The target was the type II restriction enzyme HgiEI from Herpetosiphon aurantiacus: MAINPITRNKIKDYLNSFIQQQLSVYRERSLREFQDVDSYLPSLSKDGDLKPFHASLIPASIMRLNRFERSLSTGLGSTFEECTRLIALDHHAVALRNYDIQAALDQAQWAAIDQLISIIDRGLKHQTPSLNQMLEQIQSIPLTGILETHIVRADLYIQRHDGSELFFEIKSPKPNKGQCLEVMQRLLRIYTIKQQSAVPVKAFYAMAYNPWGISRASYRSSNTKKYTDFSNAVVIGQEFWSLIGEPSTYTELLEIYHEVGLAKSAEITQKLLQ

The starting binder was a 124-residue nanobody: QVQLVETGGGLVQPGGSLRLSCTASGFRFSRYQMNWVRQAPGKGLEWLSGISISGGSTSYADSVKGRFTISRDNAKNTLYLQMNSLQPDDTAVYFCAKYKPFELLGSLDAFDYWGQGTQVTVSS

The site spanned two helical stretches of the target, around Asn132 to Ser140 and Tyr191 to Gln196, and the loops that follow them. The nanobody's CDR1 loop touched both stretches, CDR2 lay along target Gln195 to Ala198, and CDR3 reached target Asn132, Glu136 and Arg160. Numbering is sequential along each chain and follows no antibody scheme. All structures and outcomes here were computed, and real binding may differ.

## Round 1: L105Y

Binder Leu105, in CDR3, had no consistent contact with the target. Mutating it to tyrosine left the predicted hold tighter than at the start, and this variant became the current lead. Tyr105 found no lasting partner either, so the contacts did not explain the gain.

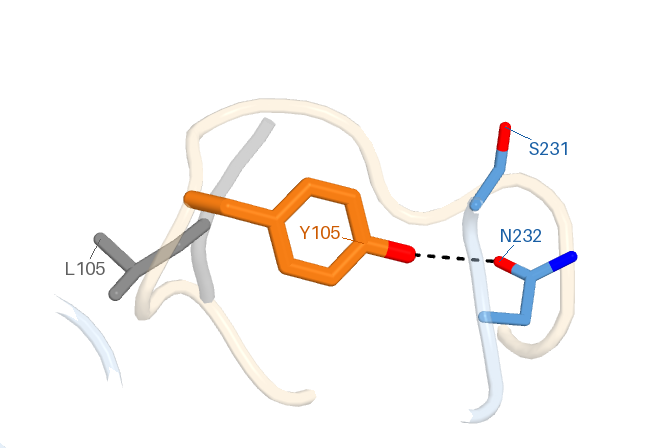
L105Y is shown with the old side chain in gray, the new one in orange, and target Ser231 and Asn232 in blue. Here and below, any dashes link polar atoms that lie close in one sampled model; some don't hold up in repeat predictions, and the text doesn't count them.

## Round 2: Y32H

Histidine replaced CDR1 Tyr32, which rested against target Leu135 and Gln139. The variant was predicted to bind far worse than the current lead and was dropped. It could not be placed reliably on the target, perhaps because the smaller, more polar ring covered that helix less well.

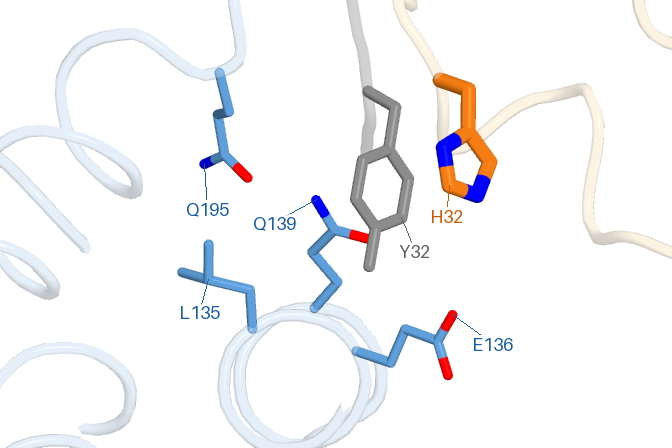
Y32H is shown with target Leu135, Glu136, Gln139 and Gln195.

## Round 3: R28V

CDR1 Arg28 only grazed target Gln139 and Ser140. Mutation to valine left the nanobody about as good a binder in the prediction, so the lead was unchanged. Val28 grazed the same pair, while binder Tyr105 gained contacts with target Glu239 and Leu243, and binder Leu108 with target Lys202. The arginine's length and charge apparently contributed little.

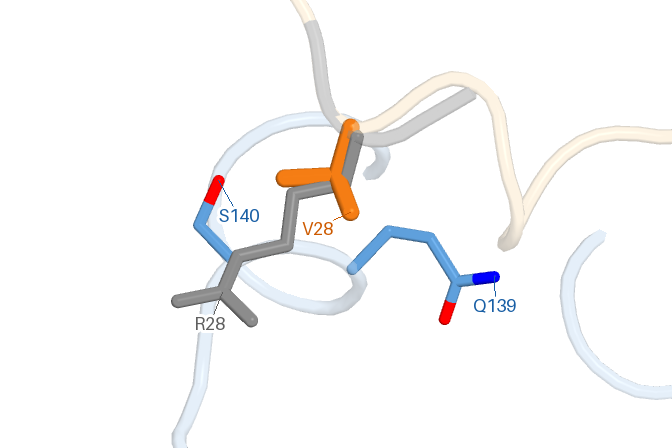
R28V is shown beside target Gln139 and Ser140.

## Round 4: R28D

The same Arg28, lightly touching target Gln139 and Ser140, next became aspartate. Against the current lead, this variant lost heavily on predicted affinity and was set aside. Asp28 held no stable contact, although binder Arg31, Tyr32 and Pro101 gained contacts with target Ile138, Glu136 and Leu135, respectively. Since neutral valine was tolerated, a likely problem was negative charge near target Glu136.

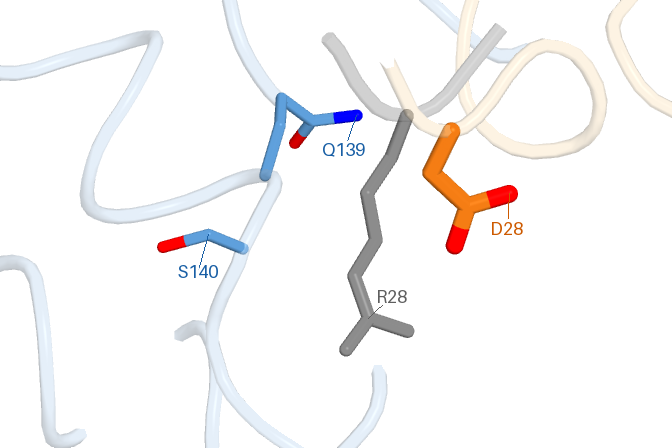
R28D is shown beside target Gln139 and Ser140.

## Round 5: G50K

Lysine replaced CDR2 Gly50, which just brushed target Ala198. The variant was modelled to bind much less strongly than the current lead, and glycine stayed. No dependable binding arrangement emerged. A long, charged side chain may not have fitted where glycine had only a hydrogen.

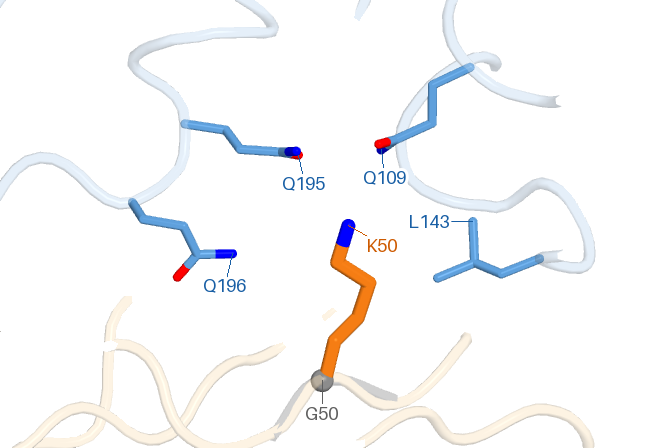
G50K is shown with the old binder laid onto the new pose, alongside target Gln109, Leu143, Gln195 and Gln196.

## Round 6: R28T

Binder Arg28, still at the edge of target Gln139 and Ser140, was changed to threonine. In short, predicted binding was far better, and R28T joined L105Y in the current lead.

Thr28 hydrogen-bonded to target Glu136 through both its backbone and its side chain. Binder Tyr32 gained hydrogen bonds to that glutamate and to the backbone of target Leu135, while binder Lys98 lost its salt bridge to the glutamate. Threonine's hydroxyl probably made the difference: it can donate a hydrogen bond to a carboxylate, which similarly shaped valine cannot do, whereas aspartate would be repelled.

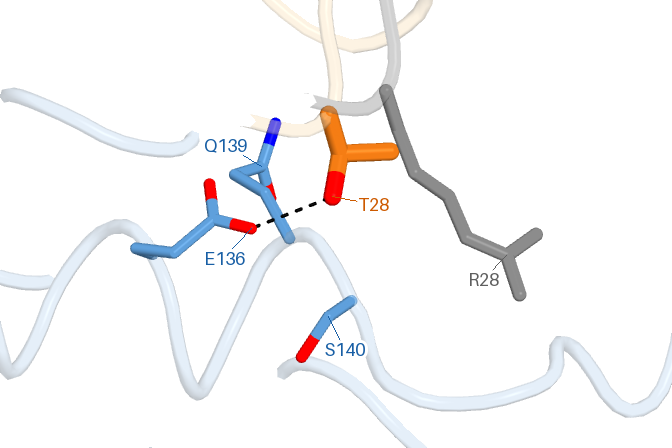
R28T is shown with target Glu136, Gln139 and Ser140.

## Round 7: Y32K

Binder Tyr32 now hydrogen-bonded to target Leu135 and Glu136 and lay against Glu136 and Gln139. Mutation to lysine left the predicted hold far looser than the current lead's, and it was discarded. The binder's placement became uncertain. With histidine also failing, this suggested that tyrosine's ring and hydroxyl mattered more than a charge complementary to the glutamate.

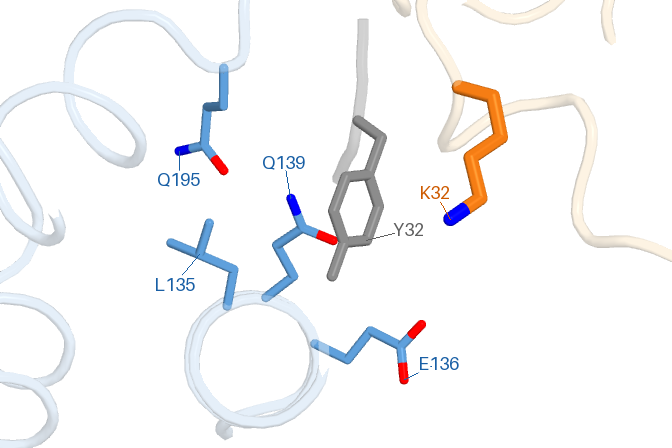
Y32K is shown with target Leu135, Glu136, Gln139 and Gln195.

## Round 8: I53T and P101W

Threonine replaced CDR2 Ile53, which leaned on target Gln195 and Gln196, and tryptophan replaced CDR3 Pro101, which had no regular partner. The variant was predicted to bind far worse than the current lead, and neither mutation was kept. No trustworthy complex resulted. Exchanging a rigid proline for a bulky ring may have disturbed CDR3, but neither mutation was tested alone.

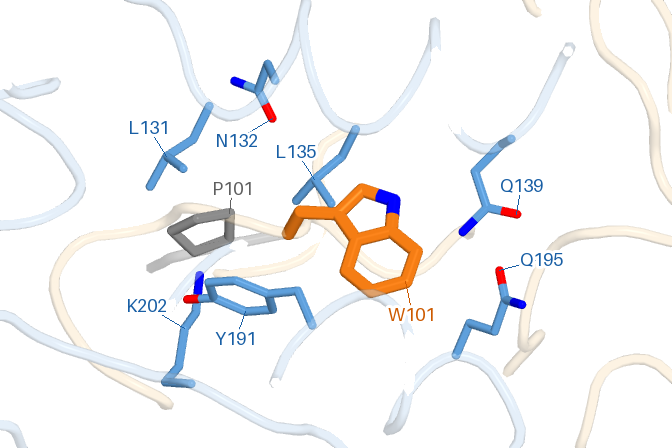
P101W is shown with target residues including Leu131, Leu135, Tyr191 and Lys202.

## Round 9: A110L

CDR3 Ala110 made no sustained contact with the target. Enlarging it to leucine left the nanobody a much weaker predicted binder than the current lead, so alanine stayed. There were no reliable contacts to explain this, though the loop may need a small residue here to hold its shape.

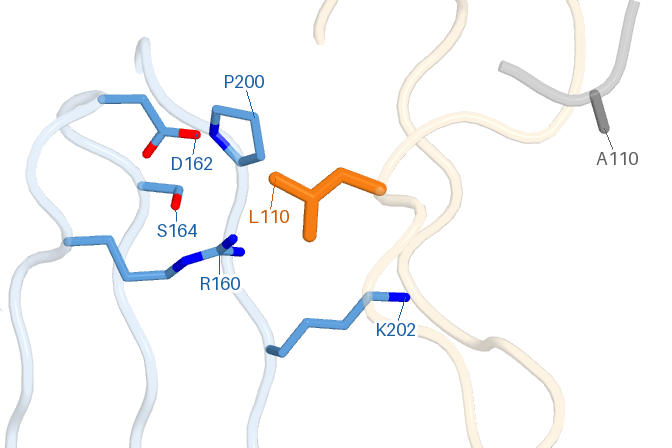
A110L is shown with the old binder laid onto the new pose, alongside target Arg160, Asp162, Ser164, Pro200 and Lys202.

## Round 10: I51N

CDR2 Ile51, which skimmed target Ser197 and Ala198, became asparagine. Against the current lead, the variant lost badly on computed affinity and was dropped. Its position on the target was unresolved. This residue usually points into a nanobody's core, where a polar amide could unsettle the base of CDR2.

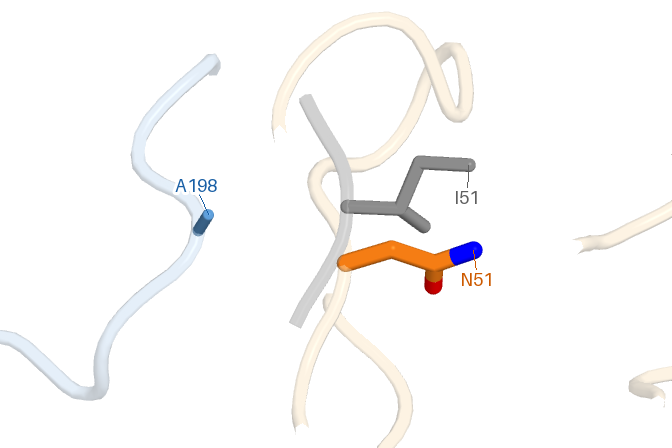
I51N is shown near target Ala198.

## Round 11: I53A

Binder Ile53, resting on target Gln195 and Gln196, was trimmed to alanine. The variant was expected to bind about as strongly as the current lead and was not adopted. Ala53 formed a backbone-to-backbone hydrogen bond with target Gln195. Binder Thr28, Lys98 and Tyr99 gained contacts, while binder Phe102 lost one with target Phe204. Isoleucine's bulk seemed dispensable, with gains and losses perhaps cancelling.

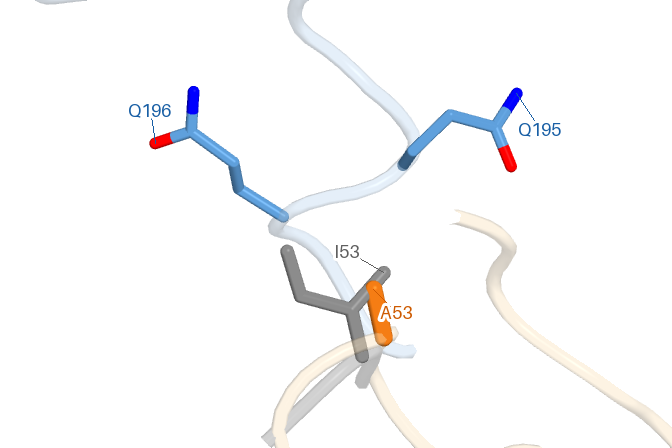
I53A is shown beside target Gln195 and Gln196.

## Round 12: Q33S and I53S

Serine replaced both CDR1 Gln33 and CDR2 Ile53. The glutamine had hydrogen-bonded to target Gln195 and the backbones of Lys194, Ser197 and Val199, and the isoleucine had rested on target Gln195 and Gln196. In a word, predicted binding was better, and both mutations entered the current lead.

Ser33 gave up the bonds to those backbones, kept its own backbone bond to target Gln195 and added one from its hydroxyl. Ser53 bonded to the backbone of Gln195 through both backbone and side chain. Small polar residues appeared to suit this glutamine, although neither mutation could be credited separately. Elsewhere, binder Phe102 lost contact with target Leu243.

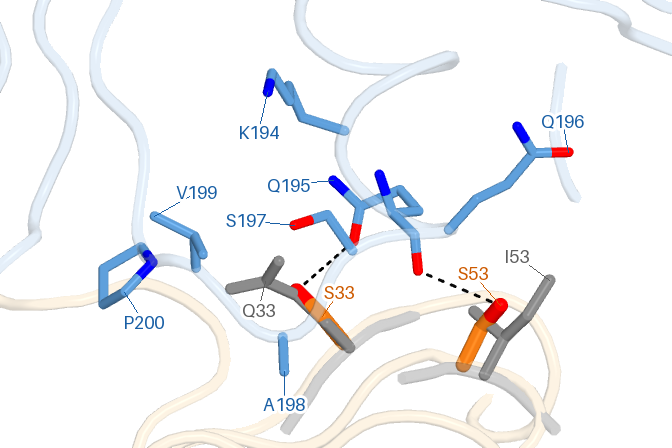
Q33S and I53S are shown along target Lys194 to Pro200.

## Round 13: S33Q and S52W

Binder Ser33, bonded to target Gln195, reverted to glutamine, while CDR2 Ser52, lying against target Ser197, became tryptophan. The pair left the modelled hold far looser than the current lead's and was rejected. No clear binding mode remained. Glutamine had been tolerated earlier, so crowding by tryptophan was the likelier cause, but this round did not isolate it.

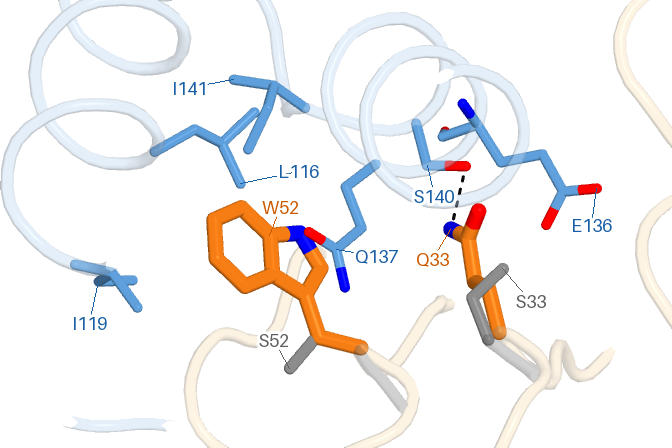
S33Q and S52W are shown with the old binder laid onto the new pose, near target residues including Leu116, Ile119, Glu136 and Ser140.

## Round 14: I51W

Tryptophan replaced binder Ile51, which made only glancing contact with target Ser197 and Ala198. This variant was predicted to bind far worse than the current lead, and isoleucine stayed. The complex was too uncertain to interpret. The failure of both a polar and a bulky replacement was consistent with a snug, hydrophobic role inside the nanobody.

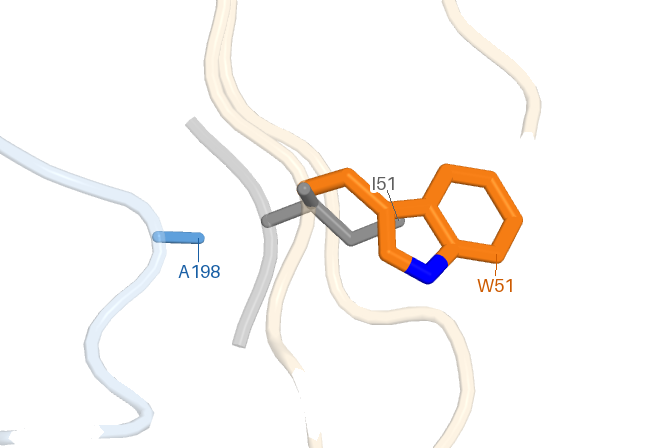
I51W is shown near target Ala198.

## Round 15: Y113K

CDR3 Tyr113 lay against target Asn132. Mutation to lysine left the nanobody a far weaker predicted binder than the current lead, and it was not kept. The variant had no well-defined placement. A flexible, charged chain probably could not replace the flat ring, either against the target or in supporting CDR3.

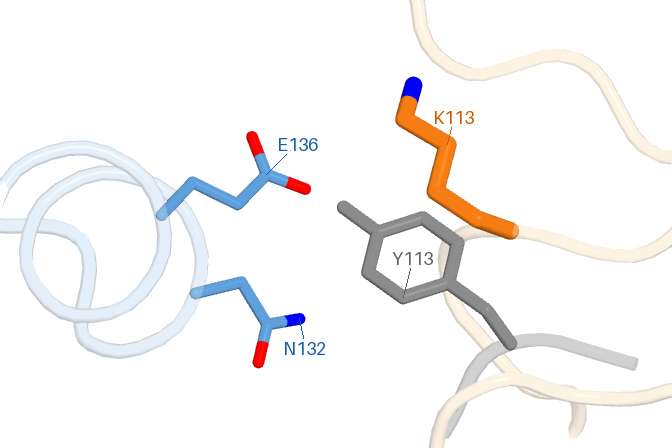
Y113K is shown with target Asn132 and Glu136.

## The resulting design

The best design came from round 12, carried R28T, Q33S, I53S and L105Y, and was predicted to bind far better than the start, with a confidently modelled interface.

Its sequence was: QVQLVETGGGLVQPGGSLRLSCTASGFTFSRYSMNWVRQAPGKGLEWLSGISSSGGSTSYADSVKGRFTISRDNAKNTLYLQMNSLQPDDTAVYFCAKYKPFELYGSLDAFDYWGQGTQVTVSS

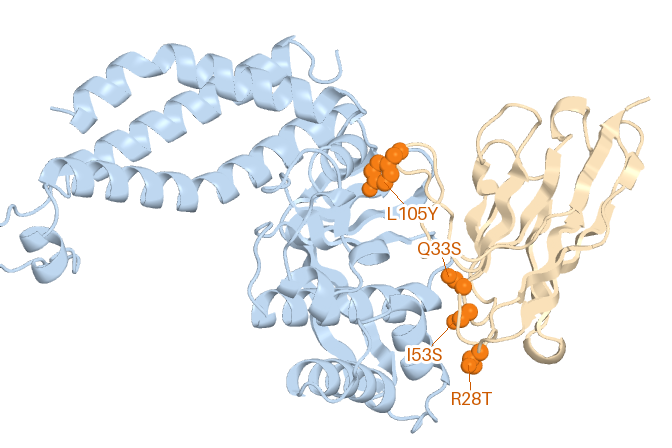
The whole complex is shown with the target in pale blue, the binder in pale orange, and the side chains that differ from the start as orange spheres.

The predictions favored hydrogen-bonding partners for target Glu136 and Gln195. Binder Thr28 and Tyr32 served the glutamate, with the tyrosine ring also covering its helix, and the small hydroxyl-bearing pair Ser33 and Ser53 served the glutamine. In CDR3, tyrosine was preferred at 105, which ended up against target Glu239, and at 113, against target Asn132.

Other binder residues carried the interface but were never varied. These included Arg31 at target Gln139 and Ile141, Phe111 among target Leu131, Tyr191 and Lys202, and Lys100 and Asp112 in salt bridges with target Asp162 and Lys202, respectively.

The predictions argued against negative charge at binder position 28, histidine or lysine at 32, lysine at 113, and larger residues in place of Gly50 or Ala110. They also favored keeping Ile51, despite its marginal contact with the target. Tryptophan at 52 or 101 looked risky, though each was tried only alongside another mutation.